# Mutations in an antibody Fv modelled against a UPF0175 family protein

The target is a UPF0175 family protein from Cyanophyceae.

Target sequence: MQITIDVPDNVAQRLSAEWGDVSHRLLEILVAEAYRSGIITAPEVCQILQLPSRLETHTFLKRMKVYLNHEGSEQLVNDIQTLLQELKTH

Starting Fv, numbered sequentially along each chain: VH: QVQLQQPGAELVKPGTSMKLSCKASGYTFTDYFMHWVKQRPGQGLEWIGMINPEIGNAKYNENFKSKATLTVDKSSSTAYMQFSSLTSEDSAVYYCVREDYEDGDVDGYFLYWGQGTTLTVSS VL: DIVLTQSPASLAVSLGQRATISCRASESLYFDGVLLLHWYQQKPGQPPKLLIFRASTLQSGIPVRFSGSGSRTDFTLTINPVEADDVATYYCHQYFKNPATFGSGTKLEIK

Nothing here was measured in the laboratory, and all structures and effects on binding are computed.

Round 1. The mutation is light F31S, in CDR-L1, where Phe31 packs against target Pro43, Cys46 and Arg54. The variant is predicted to bind worse than the parent. It cannot be placed on the target with confidence, so its contacts are unknown. A small polar side chain probably leaves uncovered the largely nonpolar patch on which the ring rested.

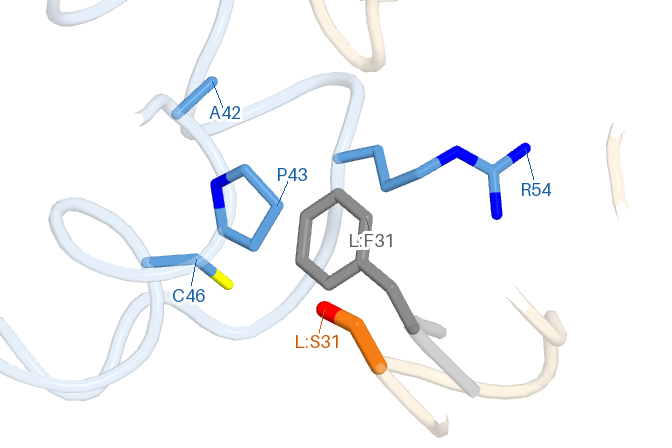
Light F31S with target Ala42, Pro43, Cys46 and Arg54; in the close-ups the old side chain is gray, the new one orange and the target's residues blue. Dashes in these pictures mark polar contacts in a single prediction; the discussion ignores those that don't recur across predictions.

Round 2. Heavy F33K replaces a CDR-H1 ring that lies against target Tyr35. The calculation disfavors it, and no reliable pose emerges. Lysine gives up the aromatic contact and brings a positive charge near target Arg36, either of which could explain the result.

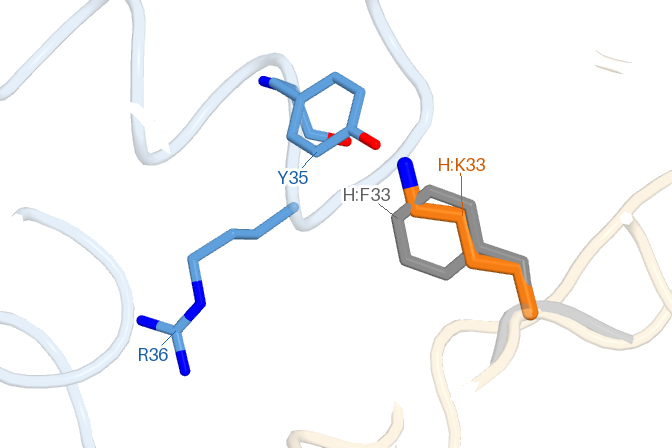
Heavy F33K, laid onto the parent's pose, with target Tyr35 and Arg36.

Round 3. Heavy F33W enlarges the same ring, the partner of target Tyr35. This variant comes out behind in the prediction. Its binding geometry is uncertain, but aromatic character alone is evidently not enough, and the indole may be too bulky for the space.

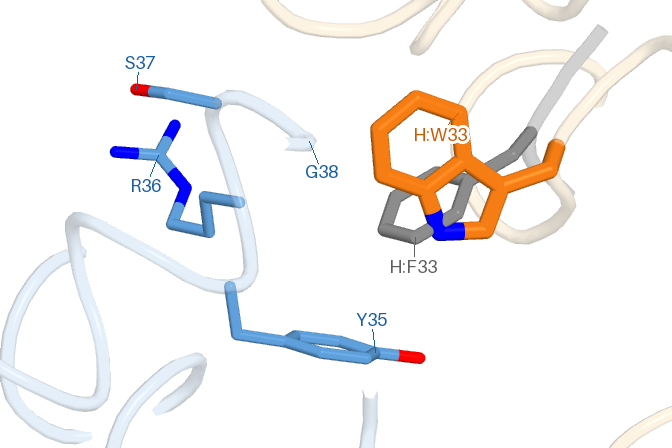
Heavy F33W with target Tyr35, Arg36, Ser37 and Gly38.

Round 4. Heavy G104L adds a side chain to a CDR-H3 glycine that only grazes target Arg54, Leu55 and His58. The mutation is predicted to be damaging, and the model settles on no dependable complex. The loop may need a backbone conformation that glycine adopts more easily, or may lack room for leucine.

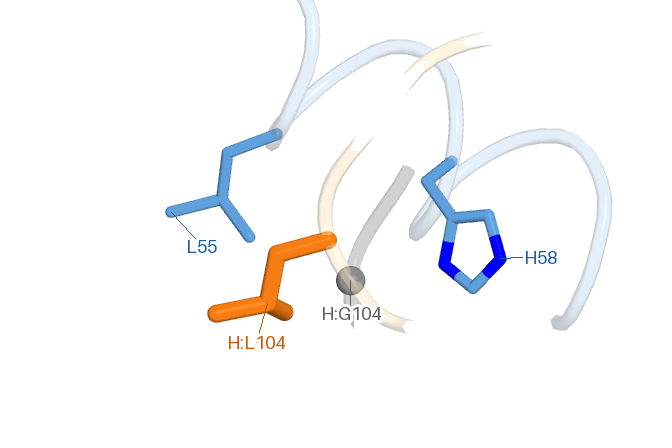
Heavy G104L with target Leu55 and His58.

Round 5. Light F31Y puts a hydroxyl on the ring that meets target Pro43, Cys46 and Arg54. The variant is predicted to bind more weakly. With no trustworthy pose the cause is open, although burying a hydroxyl without a hydrogen-bond partner would be costly.

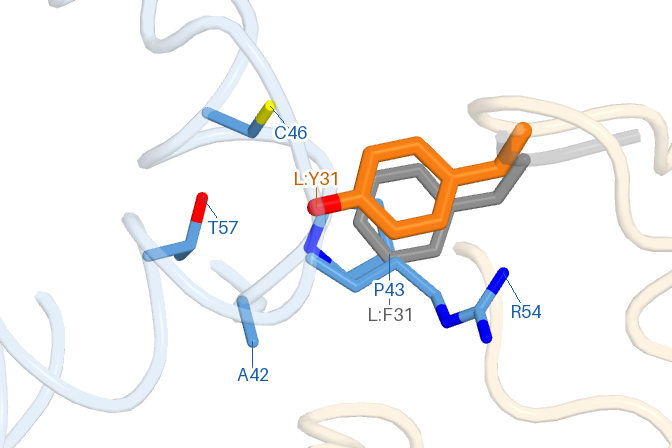
Light F31Y with target Ala42, Pro43, Cys46, Arg54 and Thr57.

Round 6. Light F31W places a larger ring system where Phe31 contacts target Pro43, Cys46 and Arg54. The variant is predicted to bind more tightly and becomes the parent. Trp31 keeps those contacts and also reaches target Ala42 and Thr57. Taken with serine and tyrosine, this suggests that the patch between these target helices rewards a broad, mostly nonpolar face with no hydroxyl at its tip.

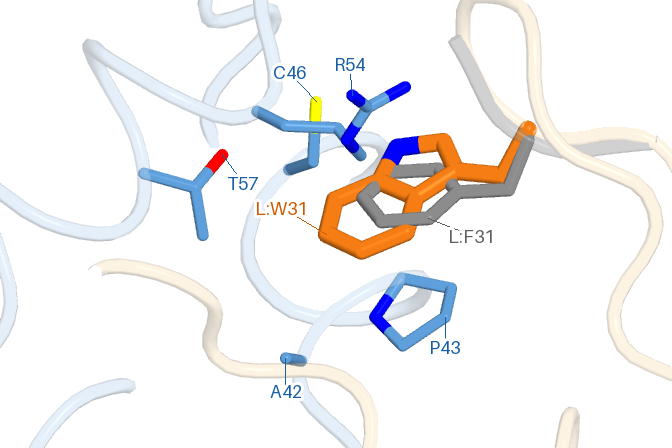
Light F31W, with the old binder laid onto the new pose, beside target Ala42, Pro43, Cys46, Arg54 and Thr57.

Round 7. Heavy I55Y alters a CDR-H2 residue that packs against target Arg36. The calculation disfavors the change. Tyr55 still lies against Arg36 and adds a hydrogen bond to target Asn69, so the contacts do not explain the loss. An extra hydrogen bond is no guarantee of better predicted binding.

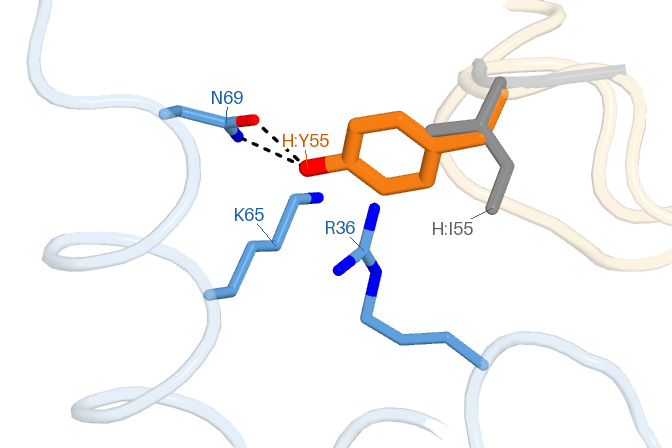
Heavy I55Y, with the old binder laid onto the new pose, beside target Arg36, Lys65 and Asn69.

Round 8. Heavy K59D reverses the charge of a CDR-H2 lysine resting on target Gly38. The variant is predicted to bind far worse, and its position on the target is unresolved. Aspartate is probably too short to cover this loop as the lysine's aliphatic chain does, and its carboxylate may sit poorly near the target's backbone carbonyls.

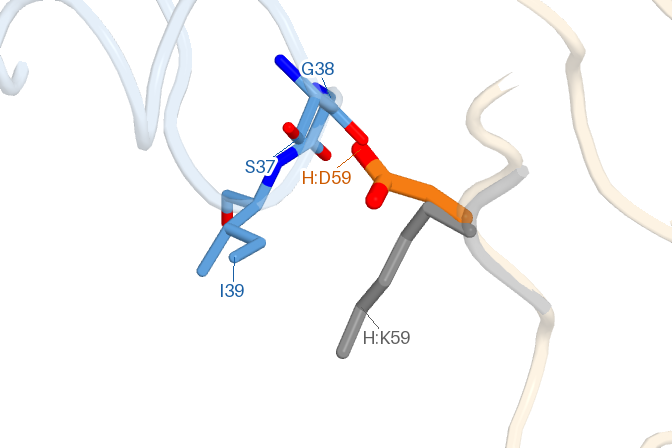
Heavy K59D, laid onto the parent's pose, with target Ser37, Gly38 and Ile39.

Round 9. Heavy V106S changes a CDR-H3 valine that packs against target Ala42, His58 and Leu61. The mutation is predicted to be advantageous and is carried forward. Ser106 makes backbone hydrogen bonds to target Tyr35 and His58, and light Trp31 gains contact with His58. Because the new bonds come from the main chain, the smaller side chain probably helps by letting the loop settle differently.

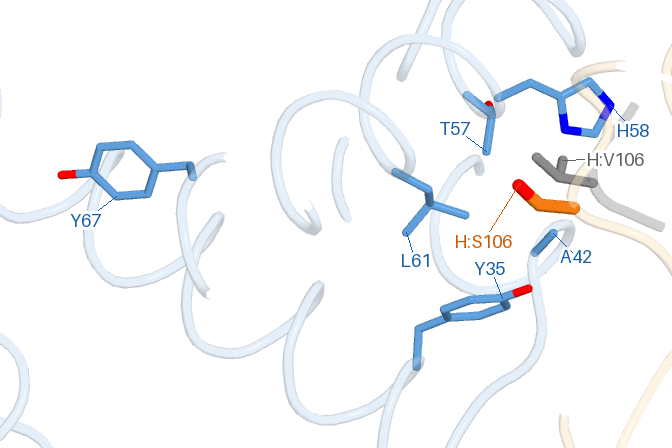
Heavy V106S with target Tyr35, Ala42, Thr57, His58, Leu61 and Tyr67.

Round 10. Heavy F33L substitutes an aliphatic side chain for a ring that now touches both Tyr35 and Arg36 of the target. The prediction puts it behind the parent. Leu33 holds no lasting contact with the target, although heavy Ser106 gains packing against target His58. Given the results with lysine and tryptophan, the site seems to suit a flat ring of phenylalanine's size.

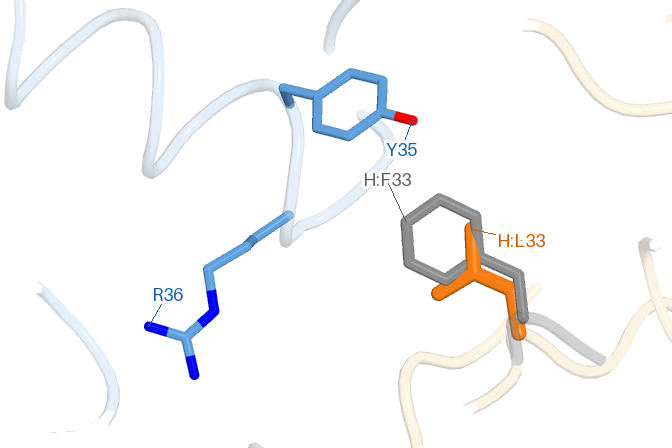
Heavy F33L with target Tyr35 and Arg36.

Round 11. Light L36P replaces a leucine at the end of CDR-L1 that packs against target Pro43. Much weaker binding is predicted. Pro36 makes no persistent target contact, and the hydrogen bonds from the heavy Ser106 backbone to target Tyr35 and from heavy Asp107 to target His58 disappear. A salt bridge gained between heavy Asp31 and target Lys65 does not compensate. Proline may distort the local backbone and unsettle the neighboring CDR-H3.

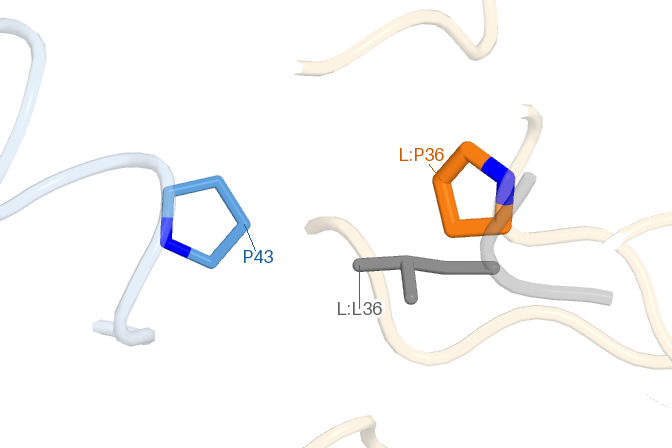
Light L36P with target Pro43.

Round 12. Light N98S shortens a CDR-L3 residue that hydrogen-bonds to the backbone of target Gly38. The calculation favors this variant, making it the new parent. Ser98 loses the bond and only brushes target Gly38, Ile39, Thr41 and Glu44. These contacts offer no clear reason for the gain, though a smaller residue may fit more easily against the target loop.

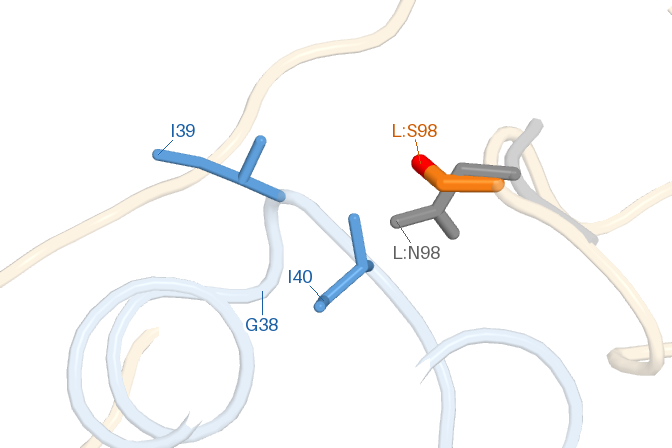
Light N98S with target Gly38, Ile39 and Ile40.

Round 13. Heavy L111A trims a CDR-H3 leucine that has no regular contact with the target. The mutation is predicted to be tolerated, with little change either way, and the parent is retained. Ala111 also stays clear of the target, which probably explains the lack of effect.

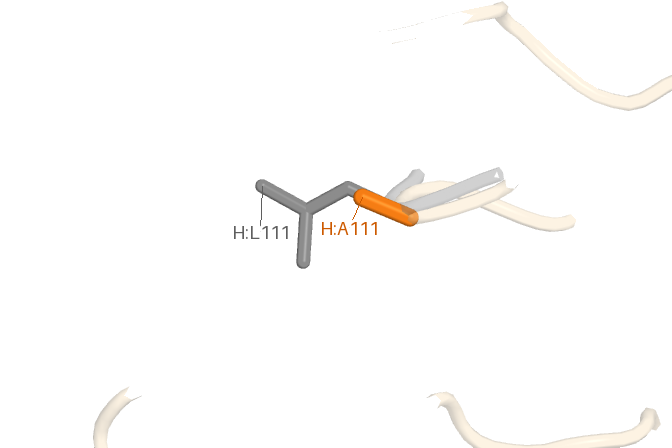
Heavy L111A, with no target residue close enough to be drawn.

Round 14. Heavy Y101P and light Y95L are made together. Heavy Tyr101, in CDR-H3, just reaches target Tyr35, while light Tyr95, in CDR-L3, packs against target Thr41. The pair comes out ahead in the prediction, and both mutations are kept. Pro101 has no sustained target contact, and Leu95 touches Thr41 only lightly. Elsewhere, heavy Asp103 gains packing and a salt bridge with target Lys65, and the heavy Gly104 backbone hydrogen-bonds to target Tyr35. Heavy Phe33 loses its packing on target Arg36, and the salt bridges from heavy Glu54 to target Arg36 and from heavy Asp105 to target Arg54 break. The benefit may come from a repositioned CDR-H3, but it cannot be assigned to either mutation alone.

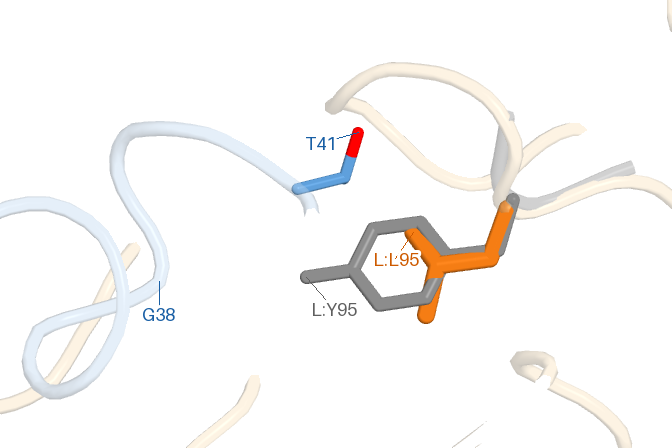
Light Y95L with target Gly38 and Thr41.

Round 15. Heavy F33Y is combined with light F96A. Heavy Phe33 lies against target Tyr35, and light Phe96, in CDR-L3, packs on target Pro43 while its backbone hydrogen-bonds to target Thr41. The double mutant is predicted to bind worse. Tyr33 keeps the Tyr35 contact and Ala96 keeps the backbone bond, but the packing on Pro43 is lost, as is that of light Lys97 on target Glu44. Removing the ring from Pro43 is a plausible cause, although the added hydroxyl may also contribute.

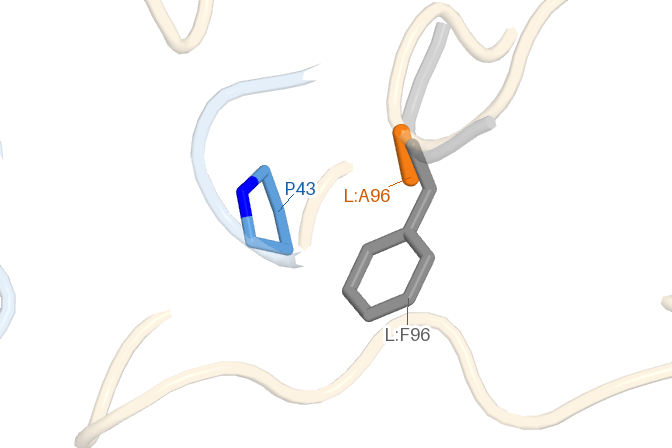
Light F96A with target Pro43.

Round 16. Light R54D reverses the charge of a CDR-L2 arginine that sits close to the target's own Arg54. The variant finishes about level in the prediction and is not adopted. Asp54 removes the pairing of like charges but makes only marginal contact with target Arg54, while heavy Glu102 gains a salt bridge to target Lys62. The original repulsion may be weak, perhaps because solvent screens it.

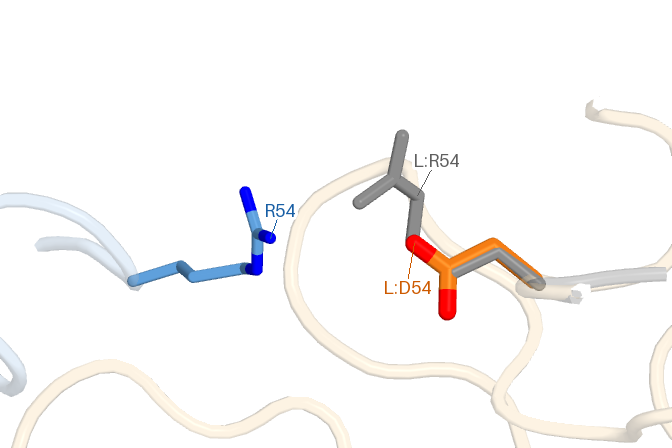
Light R54D with target Arg54.

Round 17. Light K97R exchanges one basic residue for another in CDR-L3, where Lys97 packs against target Glu44. Predicted binding is essentially unchanged, so the parent stands. Arg97 makes the same contact, suggesting that either long, positively charged side chain serves here.

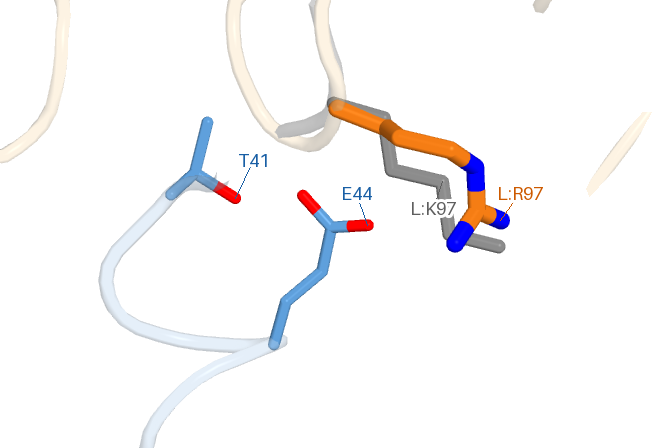
Light K97R with target Thr41 and Glu44.

The best design overall is that of round 14, carrying heavy Y101P and V106S and light F31W, Y95L and N98S. It is predicted to bind far better than the starting Fv, and its interface is modelled with confidence.

Final Fv: VH: QVQLQQPGAELVKPGTSMKLSCKASGYTFTDYFMHWVKQRPGQGLEWIGMINPEIGNAKYNENFKSKATLTVDKSSSTAYMQFSSLTSEDSAVYYCVREDPEDGDSDGYFLYWGQGTTLTVSS VL: DIVLTQSPASLAVSLGQRATISCRASESLYWDGVLLLHWYQQKPGQPPKLLIFRASTLQSGIPVRFSGSGSRTDFTLTINPVEADDVATYYCHQLFKSPATFGSGTKLEIK

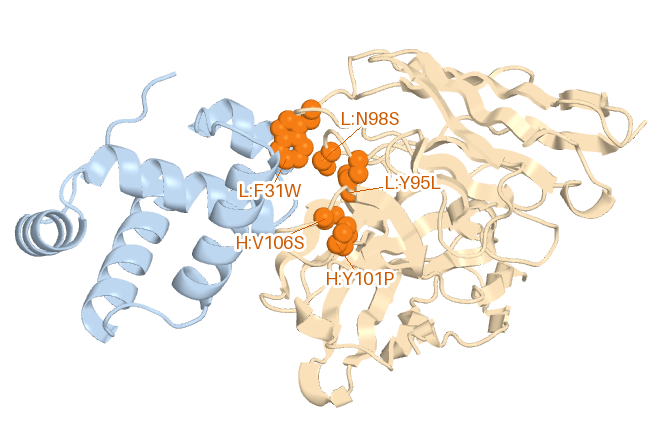
The whole final complex, with the target pale blue, the binder pale orange and the side chains that differ from the start as orange spheres.

On this target, the predictions favor aromatic cover of the helical surface around Pro43. Light position 31 does best with tryptophan, which spans target Ala42, Pro43, Cys46, Arg54 and Thr57, while light Asp32 and Val34 flank target Arg54. Light Phe96 and Leu36 appear worth keeping near Pro43, though the former was changed only in a pair and the latter only to proline. Target Tyr35 is best met by phenylalanine at heavy 33. The adjoining Arg36 to Gly38 stretch is held by packing from heavy Met50, Ile55 and Lys59 and by hydrogen bonds from heavy Asn52 and Asn57.

The target's basic residues are matched by acidic ones in the final model. Heavy Asp31, Glu54 and Asp103 pair with target Lys65, heavy Asp105 with target Lys62, and heavy Asp107 with target Arg54, although none of these acids was itself mutated. Small residues are favored at heavy 104 and 106 and at light 98, and heavy Pro101 with light Leu95 is favored as a pair. The substitutions tried at heavy 111 and at light 54 and 97 make little difference. The calculations argue most strongly against aspartate at heavy 59 and proline at light 36. They also disfavor serine or tyrosine at light 31, lysine, leucine or tryptophan at heavy 33, tyrosine at heavy 55 and leucine at heavy 104.